Design review of a minibinder against a DUF2384 domain-containing protein

The target is a DUF2384 domain-containing protein from Verrucomicrobiales.

Target sequence: MNKVREGLSFDEFHAMQEIPGVTEEKMGALLGMSRATLHRRKNTGFLDRAESDRLVRYARVFRTVRDFHRNQETAARWLNSPEMAFNYENPLDYADTEIGAREVEALIWRIENGVPN

Starting binder sequence: MEEIERELEEEYREKLESYLDWFEESEEEGESDVSLDDILSLYEVVMFGDVPEIAERYGISEEEAAEILSKVDEKLEEIARERLQ

This is the structural model for those sequences.
């Protein structure tokens, strides 16, 4: 039986980074990495467990936003633009907590179904 | 197109099984609140992020590559559901 890795690879990191179209430094910060930690992870090629868990939790948010916009460039723009529903924070930054991430998903659901904010 | 779909199905099956192994190991240890939906979302993001490279690899349009991957995704979703039910 193959041994499962402790964390996800930087390939997953980069795939996720492309959805919001942010720098490696910004994506790392969303996962709780300092610049020094990011450098070390790039050298080892793997994230640790906590960083991997955060990355995976962003995956549902990013997939939901991308699917709604049906265009990755539009999804990235929305994620990086002030949103009134989030007190003019960017949805990307608002999603840095689990509750915030769920609220981003809920907003997309409401827009998709024609429910006023 | 069917040969391309078969090759991609095998490639992505291995990747999906690796993510599912990671997910199951995490549940056994009780250290993560990551859901199956989260894992499948990661898998889908990674898969469809590969569209340009797959298009170049096989000399097809990105639209054709995405269409093939959608068929692959449908098949592999069944495998994931069976494994974890």
């Amino acid at each position: 039986m193959n041994k499962v890795r402790e964390g996800l690879s930087f390939d997953e990191f980069h795939a996720m980074q492309e959805i919001p179209g942010v720098t490696e430094e910004k994506m790392g910060a969303l996962l709780g990495m300092s610049r020094a930690t990011l450098h070390r992870r790039k050298n080892t090629g793997f994230l640790d467990r906590a960083e991997s868990d955060r990355l995976v939790r962003y995956a549902r948010v990013f997939r939901t936003v991308r699917d709604f916009h049906r265009n990755q460039e539009t999804a990235a723009r929305w994620l990086n633009s002030p949103e009134m529903a989030f007190n003019y924070e960017n949805p990307l930054d608002y999603a840095d907590t689990e509750i915030g991430a769920r609220e981003v998903e809920a907003l997309i659901w409401r827009i998709e179904n024609g429910v006023p904010n | 197109m069917e040969e391309i779909e078969r090759e991609l199905e095998e490639e992505y099956r291995e990747k999906l099984e690796s993510y599912l192994d990671w997910f199951e190991e995490s549940e056994e240890e009780g250290e993560s609140d990551v859901s199956l939906d989260d894992i499948l979302s990661l898998y889908e993001v990674v898969m469809f992020g590969d569209v340009p490279e797959i298009a170049e690899r096989y000399g097809i349009s990105e639209e054709e590559a995405a269409e093939i991957l959608s068929k692959v995704d449908e098949k592999l979703e069944e495998i994931a559901r069976e494994r974890l039910q």

All structures and binding effects here are computed predictions, not experimental findings.

The first design puts aspartate in place of binder Glu31, a loop residue that grazes the target's Asp53. For predicted binding, the substitution is neutral, and the parent sequence stays. Asp31 brushes the target's Arg49 instead, suggesting that neither acid contributes much.

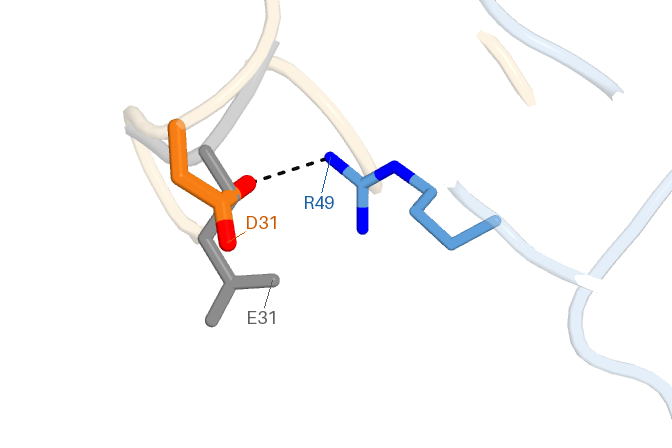
Aspartate in place of Glu31 beside target Arg49, with the old side chain gray, the new one orange and target residues blue. Dashes in these pictures mark polar contacts in a single prediction; only those that persist from model to model count as bonds in the text.

The next design has glutamate in place of Arg6, phenylalanine in place of both Trp22 and Leu42, and methionine in place of Tyr43. Trp22, in helix 1, hydrogen-bonds to the target's Glu6 backbone and lies against Arg49, Ser52 and Val56. Leu42, in helix 2, meets the target's Leu8, Glu12 and Met16; the other two make no steady contact. The result is a predicted gain, and this becomes the parent sequence. Phe22 meets the target's Gly7, Arg49 and Ser52, while Phe42 extends its reach to Leu55, Val56 and Ala59. The rings may fit this largely nonpolar surface better, though no substitution can be credited alone.

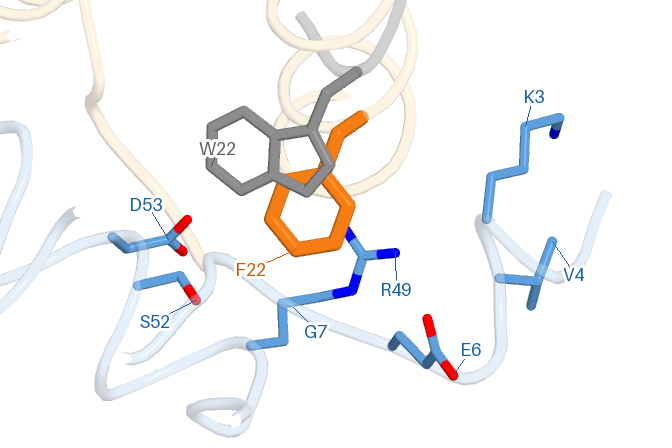
Phenylalanine in place of Trp22, with target Glu6, Gly7, Arg49 and Ser52.

Tyrosine in place of Phe22 comes with asparagine in place of Asp33, leucine in place of Val34 and methionine in place of Asp37. Beyond Phe22's contacts, binder Asp33 sits near the target's like-charged Glu98, Val34 rests on Asp53, and Asp37 skims Arg60. In modelled binding, this is a step backward. Tyr22 loses a backbone hydrogen bond to the target's Arg49, but Leu34 adds contact with Val56 and Arg57, so the cause is unclear.

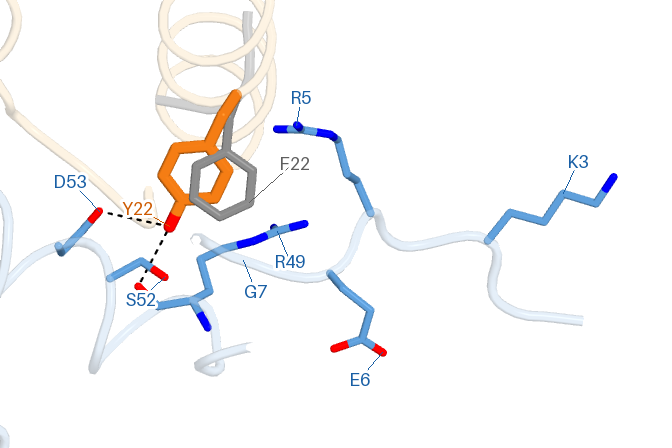
Tyrosine in place of Phe22, with target Gly7, Arg49 and Ser52.

Aspartate goes in place of binder Ser41, which nestles against the target's Ala59, Arg60 and Arg63. The binder is predicted to bind far worse. Asp41 forms a salt bridge with Arg63 but loses Ala59. Burying a carboxylate in this tight spot probably costs more than the bridge returns.

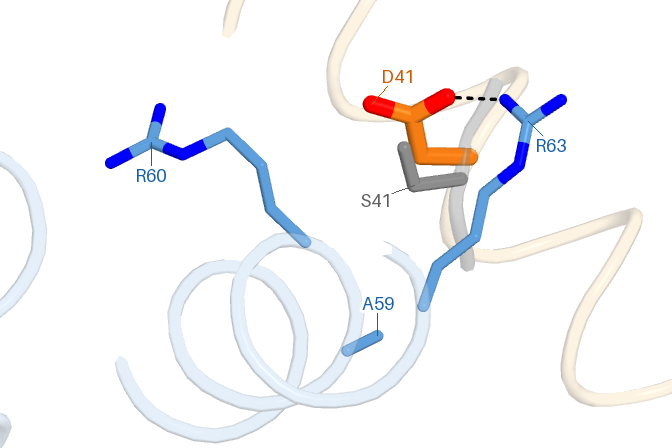
Aspartate in place of Ser41, with target Ala59, Arg60 and Arg63.

Leucine returns in place of binder Phe42, which spans the target's patch around Leu8, Met16 and Val56. As far as predicted binding goes, this is neutral, and Phe42 stays. Leucine gives up the target's Leu55 and Ala59 but covers the rest. Either hydrophobic residue seems sufficient, so the earlier gain is unlikely to come from Phe42 alone.

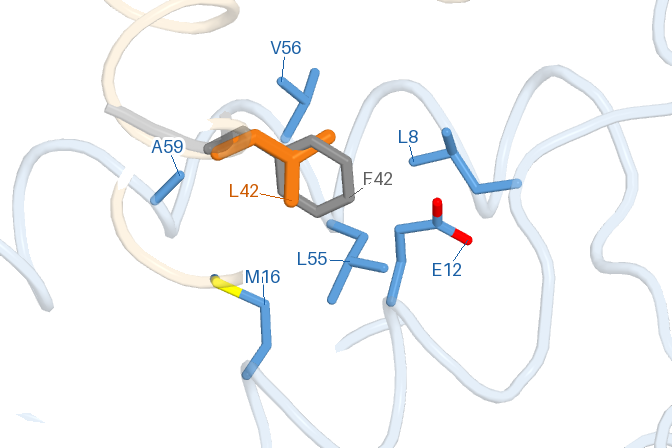
Leucine in place of Phe42, with target Leu8, Glu12, Met16, Leu55, Val56 and Ala59.

Methionine in place of Tyr19 is paired with isoleucine in place of Phe22. Tyr19 touches the target's Leu8 and hydrogen-bonds to Glu12, while Phe22 lies across Gly7, Arg49 and Ser52. The computed result is a loss relative to the parent sequence. Met19 retains only the target's Leu8, and Ile22 only Gly7. Removing both rings probably leaves helix 1 covering too little surface.

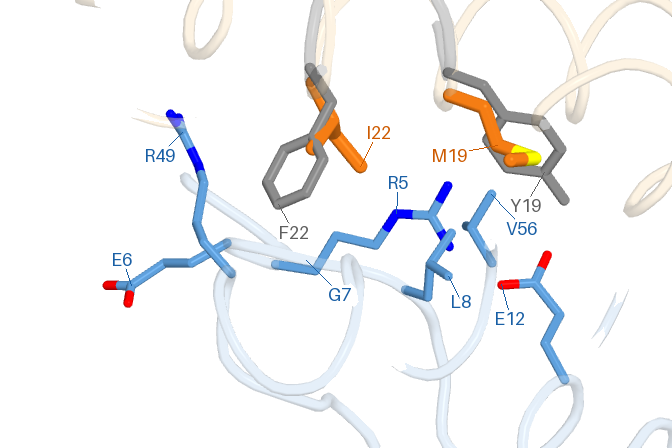
Isoleucine in place of Phe22 and methionine in place of Tyr19, with target Gly7, Leu8, Glu12 and Arg49.

Another design places phenylalanine at Tyr19, the partner of the target's Glu12, and tryptophan in place of Phe23, which contacts the target's Ser52, Asp53 and Val56. In terms of expected binding, it falls behind the parent sequence. Trp23 gains a hydrogen bond to the target's Asp53, but Phe19 cannot make one to Glu12. The missing hydroxyl or the larger ring could be responsible.

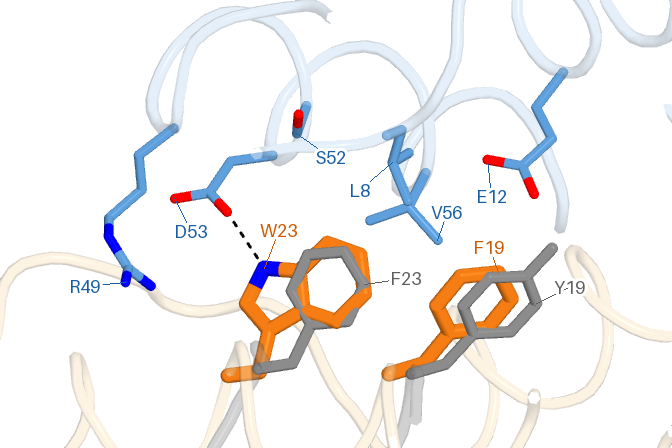
Tryptophan in place of Phe23 and phenylalanine in place of Tyr19, with target Leu8, Glu12, Asp53 and Val56.

Tyrosine in place of Phe22 now joins glutamine in place of Glu25, phenylalanine in place of Asp37 and leucine in place of Asp38. Phe22 and Glu25 both engage the target's Arg49, the latter through a salt bridge, and the aspartates lightly touch its Arg60 region. The binder ends up far worse in predicted binding. It cannot be placed reliably on the target, perhaps because acids facing an arginine-rich surface are removed together.

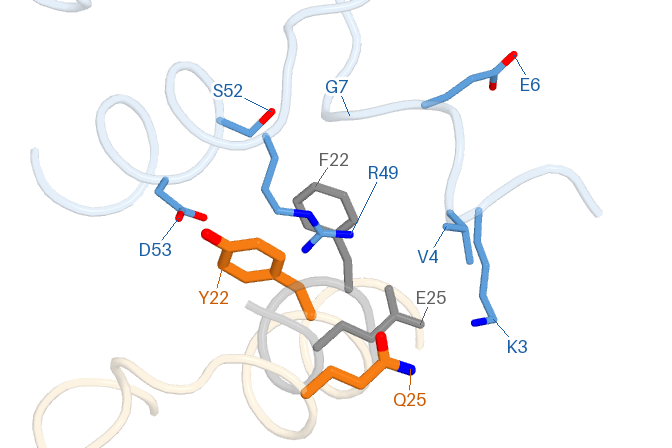
Tyrosine in place of Phe22 and glutamine in place of Glu25, laid onto the parent's pose near target Gly7, Arg49 and Ser52.

Glutamine goes in place of binder Phe48, a helix 2 residue with no lasting target contact. For modelled binding, this is beneficial, and it becomes the parent sequence. Gln48 just reaches the target's Arg66, and binder Glu77 in helix 3 gains a salt bridge with Arg63. A polar side chain may suit this charged rim better than an unused ring.

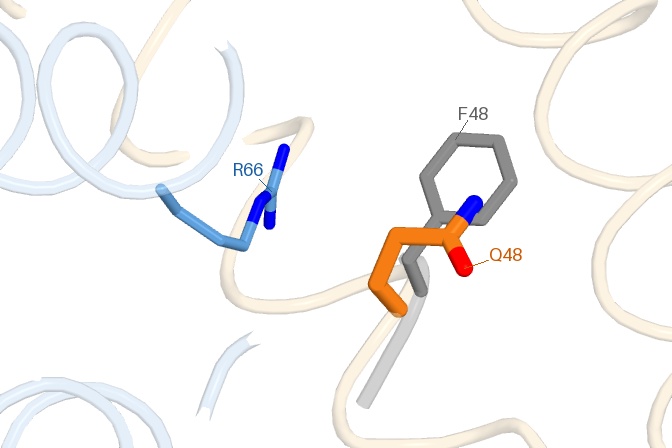
Glutamine in place of Phe48, with target Arg66.

The next design carries proline in place of both Asp21 and Phe42, aspartate in place of Glu25 and isoleucine in place of Leu40. Asp21 has no steady partner, Glu25 pairs with the target's Arg49, Leu40 grazes its Arg63, and Phe42 fills the hydrophobic patch. The result is a large predicted loss, with no dependable placement on the target. Prolines probably disrupt both contacting helices.

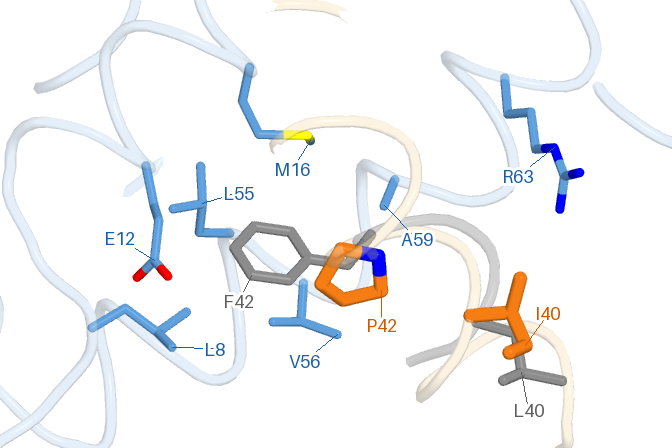
Proline in place of Phe42 and isoleucine in place of Leu40, laid onto the parent's pose near target Leu8, Met16, Val56 and Arg63.

Arginine in place of Glu25 accompanies glutamate in place of Asp38, alanine in place of Met43 and serine in place of Glu44. Glu25 bridges to the target's Arg49 and Glu44 to Arg63 and Arg66; Asp38 touches its Val56, and Met43 has no stable contact. In computed binding, this is a step backward. Glu38 shifts toward the target's Arg57 and Arg60, and Ser44 hydrogen-bonds to Arg63. The salt bridges from positions 25 and 44 vanish, a plausible cause.

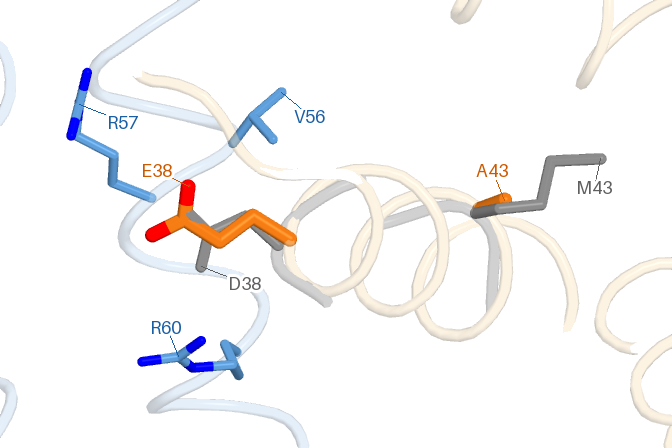
Glutamate in place of Asp38 and alanine in place of Met43, with target Val56, Arg57 and Arg60.

Glycine goes in place of loop residue Asp33, which brushes the target's Arg57, and isoleucine in place of Val45, which meets its Met16 and Ile19. The binder is predicted to bind better, and both substitutions are carried forward. Ile45 also reaches the target's Ala59, while Gly33 only skims Arg57 and Glu98. Fuller hydrophobic packing, a more accommodating loop or both may explain the gain.

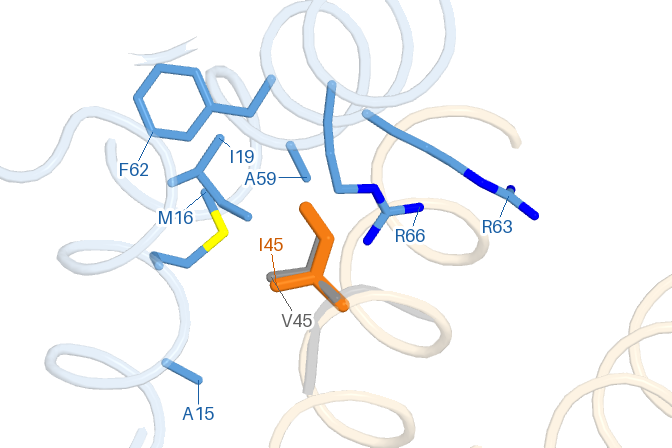
Isoleucine in place of Val45, with target Met16, Ile19 and Ala59.

Arginine in place of Lys15 is combined with tyrosine in place of Phe22. Lys15 scarcely reaches the target's Glu12, and Phe22 now covers its Val4, Gly7, Arg49 and Ser52. The pair is neutral for predicted binding and is not kept. Arg15 bridges to the target's Glu12 and touches Met1, while Tyr22 loses Ser52. These effects may be small or may cancel.

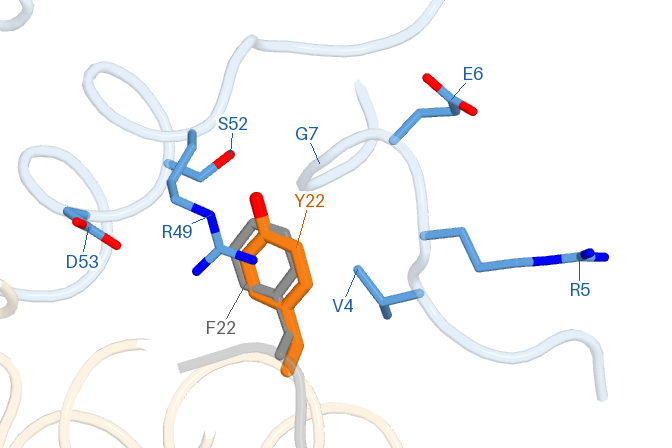
Tyrosine in place of Phe22, with target Val4, Gly7, Arg49 and Ser52.

Alanine goes in place of binder Phe23, which lies against the target's Leu8, Ser52, Asp53 and Val56. The modelled result is parity, and Phe23 stays. Ala23 makes no steady contact, but binder Phe22 shifts toward the target's Asp53 and binder Glu29 bridges to Arg49. Such rearrangement may compensate for the missing ring.

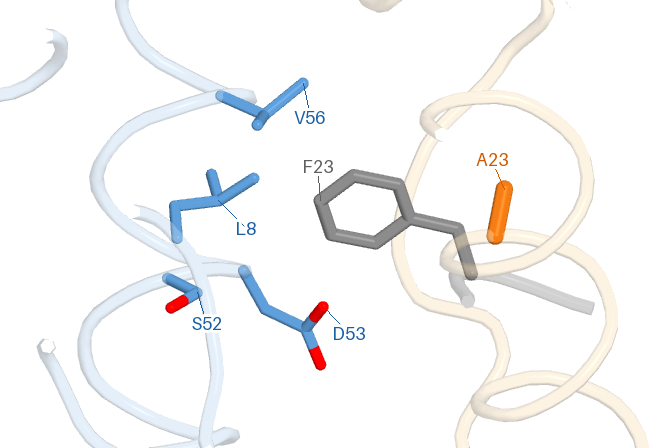
Alanine in place of Phe23, with target Leu8, Ser52, Asp53 and Val56.

Arginine in place of Glu11, which has no regular partner, comes with lysine in place of Glu77, which pairs with the target's Arg63. In expected binding, this is a step backward. Neither new residue holds a contact, and binder Asp73 also loses its bridge to Arg63. Charge reversal beside that arginine is the likelier cause.

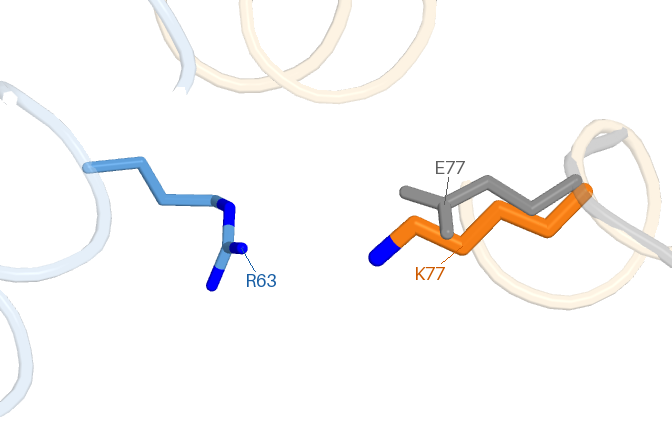
Lysine in place of Glu77, with target Arg63.

The next design has tyrosine in place of Glu14, tryptophan in place of Phe23, lysine in place of Ser26 and glutamate in place of Asp73. Glu14 grazes the target's Met1, Phe23 sits by its Val56, Ser26 hydrogen-bonds to Arg49, and Asp73 bridges to Arg63. Predicted binding ends up far worse, and the binder's position is uncertain. Lysine could repel the target's Arg49 and tryptophan could crowd the interface, but neither is isolated.

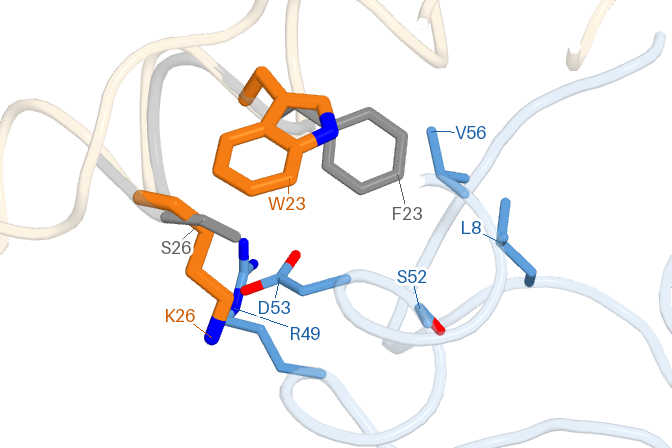
Tryptophan in place of Phe23 and lysine in place of Ser26, laid onto the parent's pose near target Arg49, Asp53 and Val56.

On helix 2, tyrosine goes in place of Asp37, arginine in place of Phe42, and tryptophan in place of both Glu44 and Ile45. The acids face the target's Arg60, Arg63 and Arg66, while Phe42 and Ile45 cover the patch around its Met16. The set is strongly detrimental to computed binding and yields no trustworthy complex. A buried charge and oversized rings probably spoil the central fit.

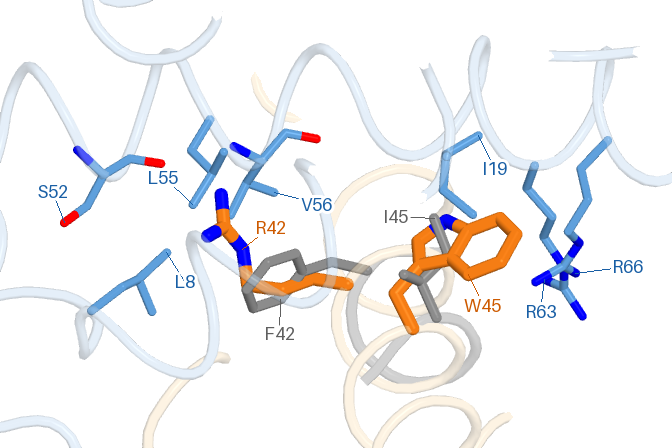
Arginine in place of Phe42 and tryptophan in place of Ile45, laid onto the parent's pose near target Leu8, Ile19, Val56 and Arg63.

Methionine in place of Glu44 is paired with asparagine in place of Asp73. Both acids bridge to the target's Arg63, and Glu44 also to Arg66. The result is a predicted loss. Met44 still leans on Arg63 and Asn73 remains near it, but the bridges are gone, suggesting that charge matters here beyond simple contact.

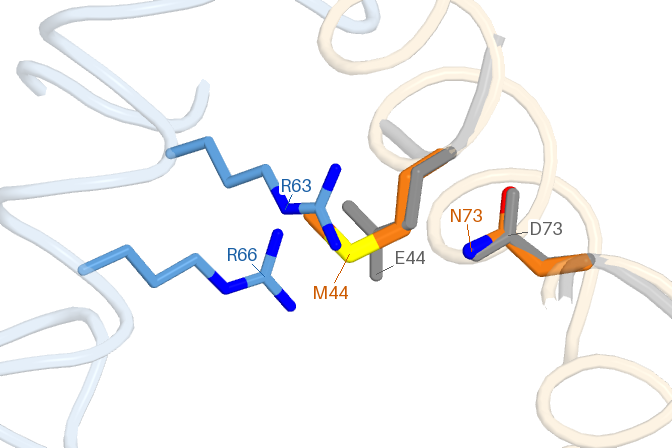
Methionine in place of Glu44 and asparagine in place of Asp73, with target Arg63 and Arg66.

Tryptophan in place of Phe22 joins leucine in place of Phe23, proline in place of Ser32 and arginine in place of Glu44. The rings flank the target's Ser52, the Ser32 backbone hydrogen-bonds to its Arg57, and Glu44 pairs with Arg63 and Arg66. In modelled binding, this is a large step backward. Trp22 stays engaged, but Leu23 and Pro32 lose contact. Arg44 sets a positive charge against the target's Arg63, whose bridges to binder Asp73 and Glu77 also disappear, probably explaining part of the loss.

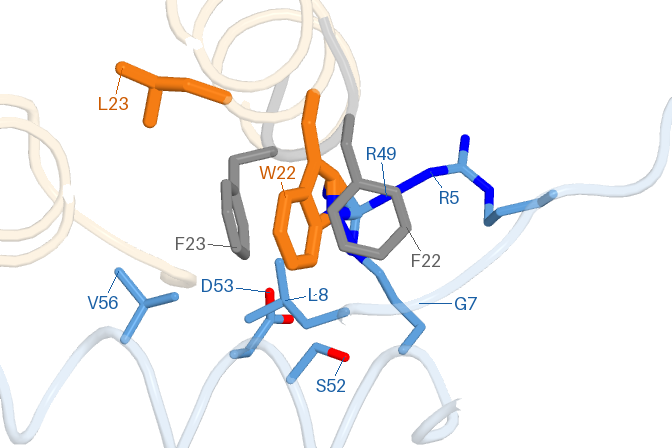
Tryptophan in place of Phe22 and leucine in place of Phe23, with target Leu8, Arg49, Ser52 and Val56.

The best design is the parent sequence carrying Glu6, Phe22, Gly33, Phe42, Met43, Ile45 and Gln48. It has a confidently modelled interface and is predicted to bind far better than the start.

Final binder sequence: MEEIEEELEEEYREKLESYLDFFEESEEEGESGVSLDDILSFMEIVMQGDVPEIAERYGISEEEAAEILSKVDEKLEEIARERLQ

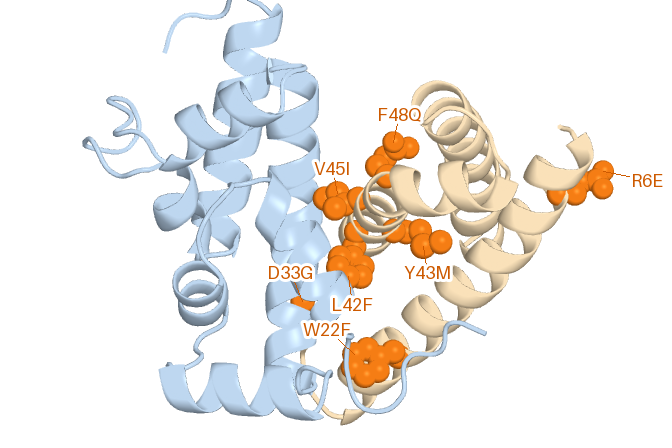
The final complex, with the target pale blue, the binder pale orange and side chains that differ from the start as orange spheres.

The predictions favor a hydrophobic center on binder helix 2, with phenylalanine or leucine at 42 and isoleucine at 45 covering the target's Leu8, Met16, Ile19, Val56 and Ala59. Beside them, position 41 does much better as a small, uncharged serine than as aspartate. On helix 1, they favor Tyr19 hydrogen-bonded to the target's Glu12 and a single aromatic ring at 22, while the ring at 23 appears dispensable.

At the rim, they favor binder acids at 44, 73 and 77 around the target's Arg63, with Glu44 also reaching Arg66, along with glutamine at 48, and Glu25 and Ser26 facing the target's Arg49. Most of these preferences rest on combined substitutions and remain tentative. The predictions argue against stripping or reversing those acids, burying charge at 41 or 42, crowding the center with tryptophan and putting proline in the contacting helices.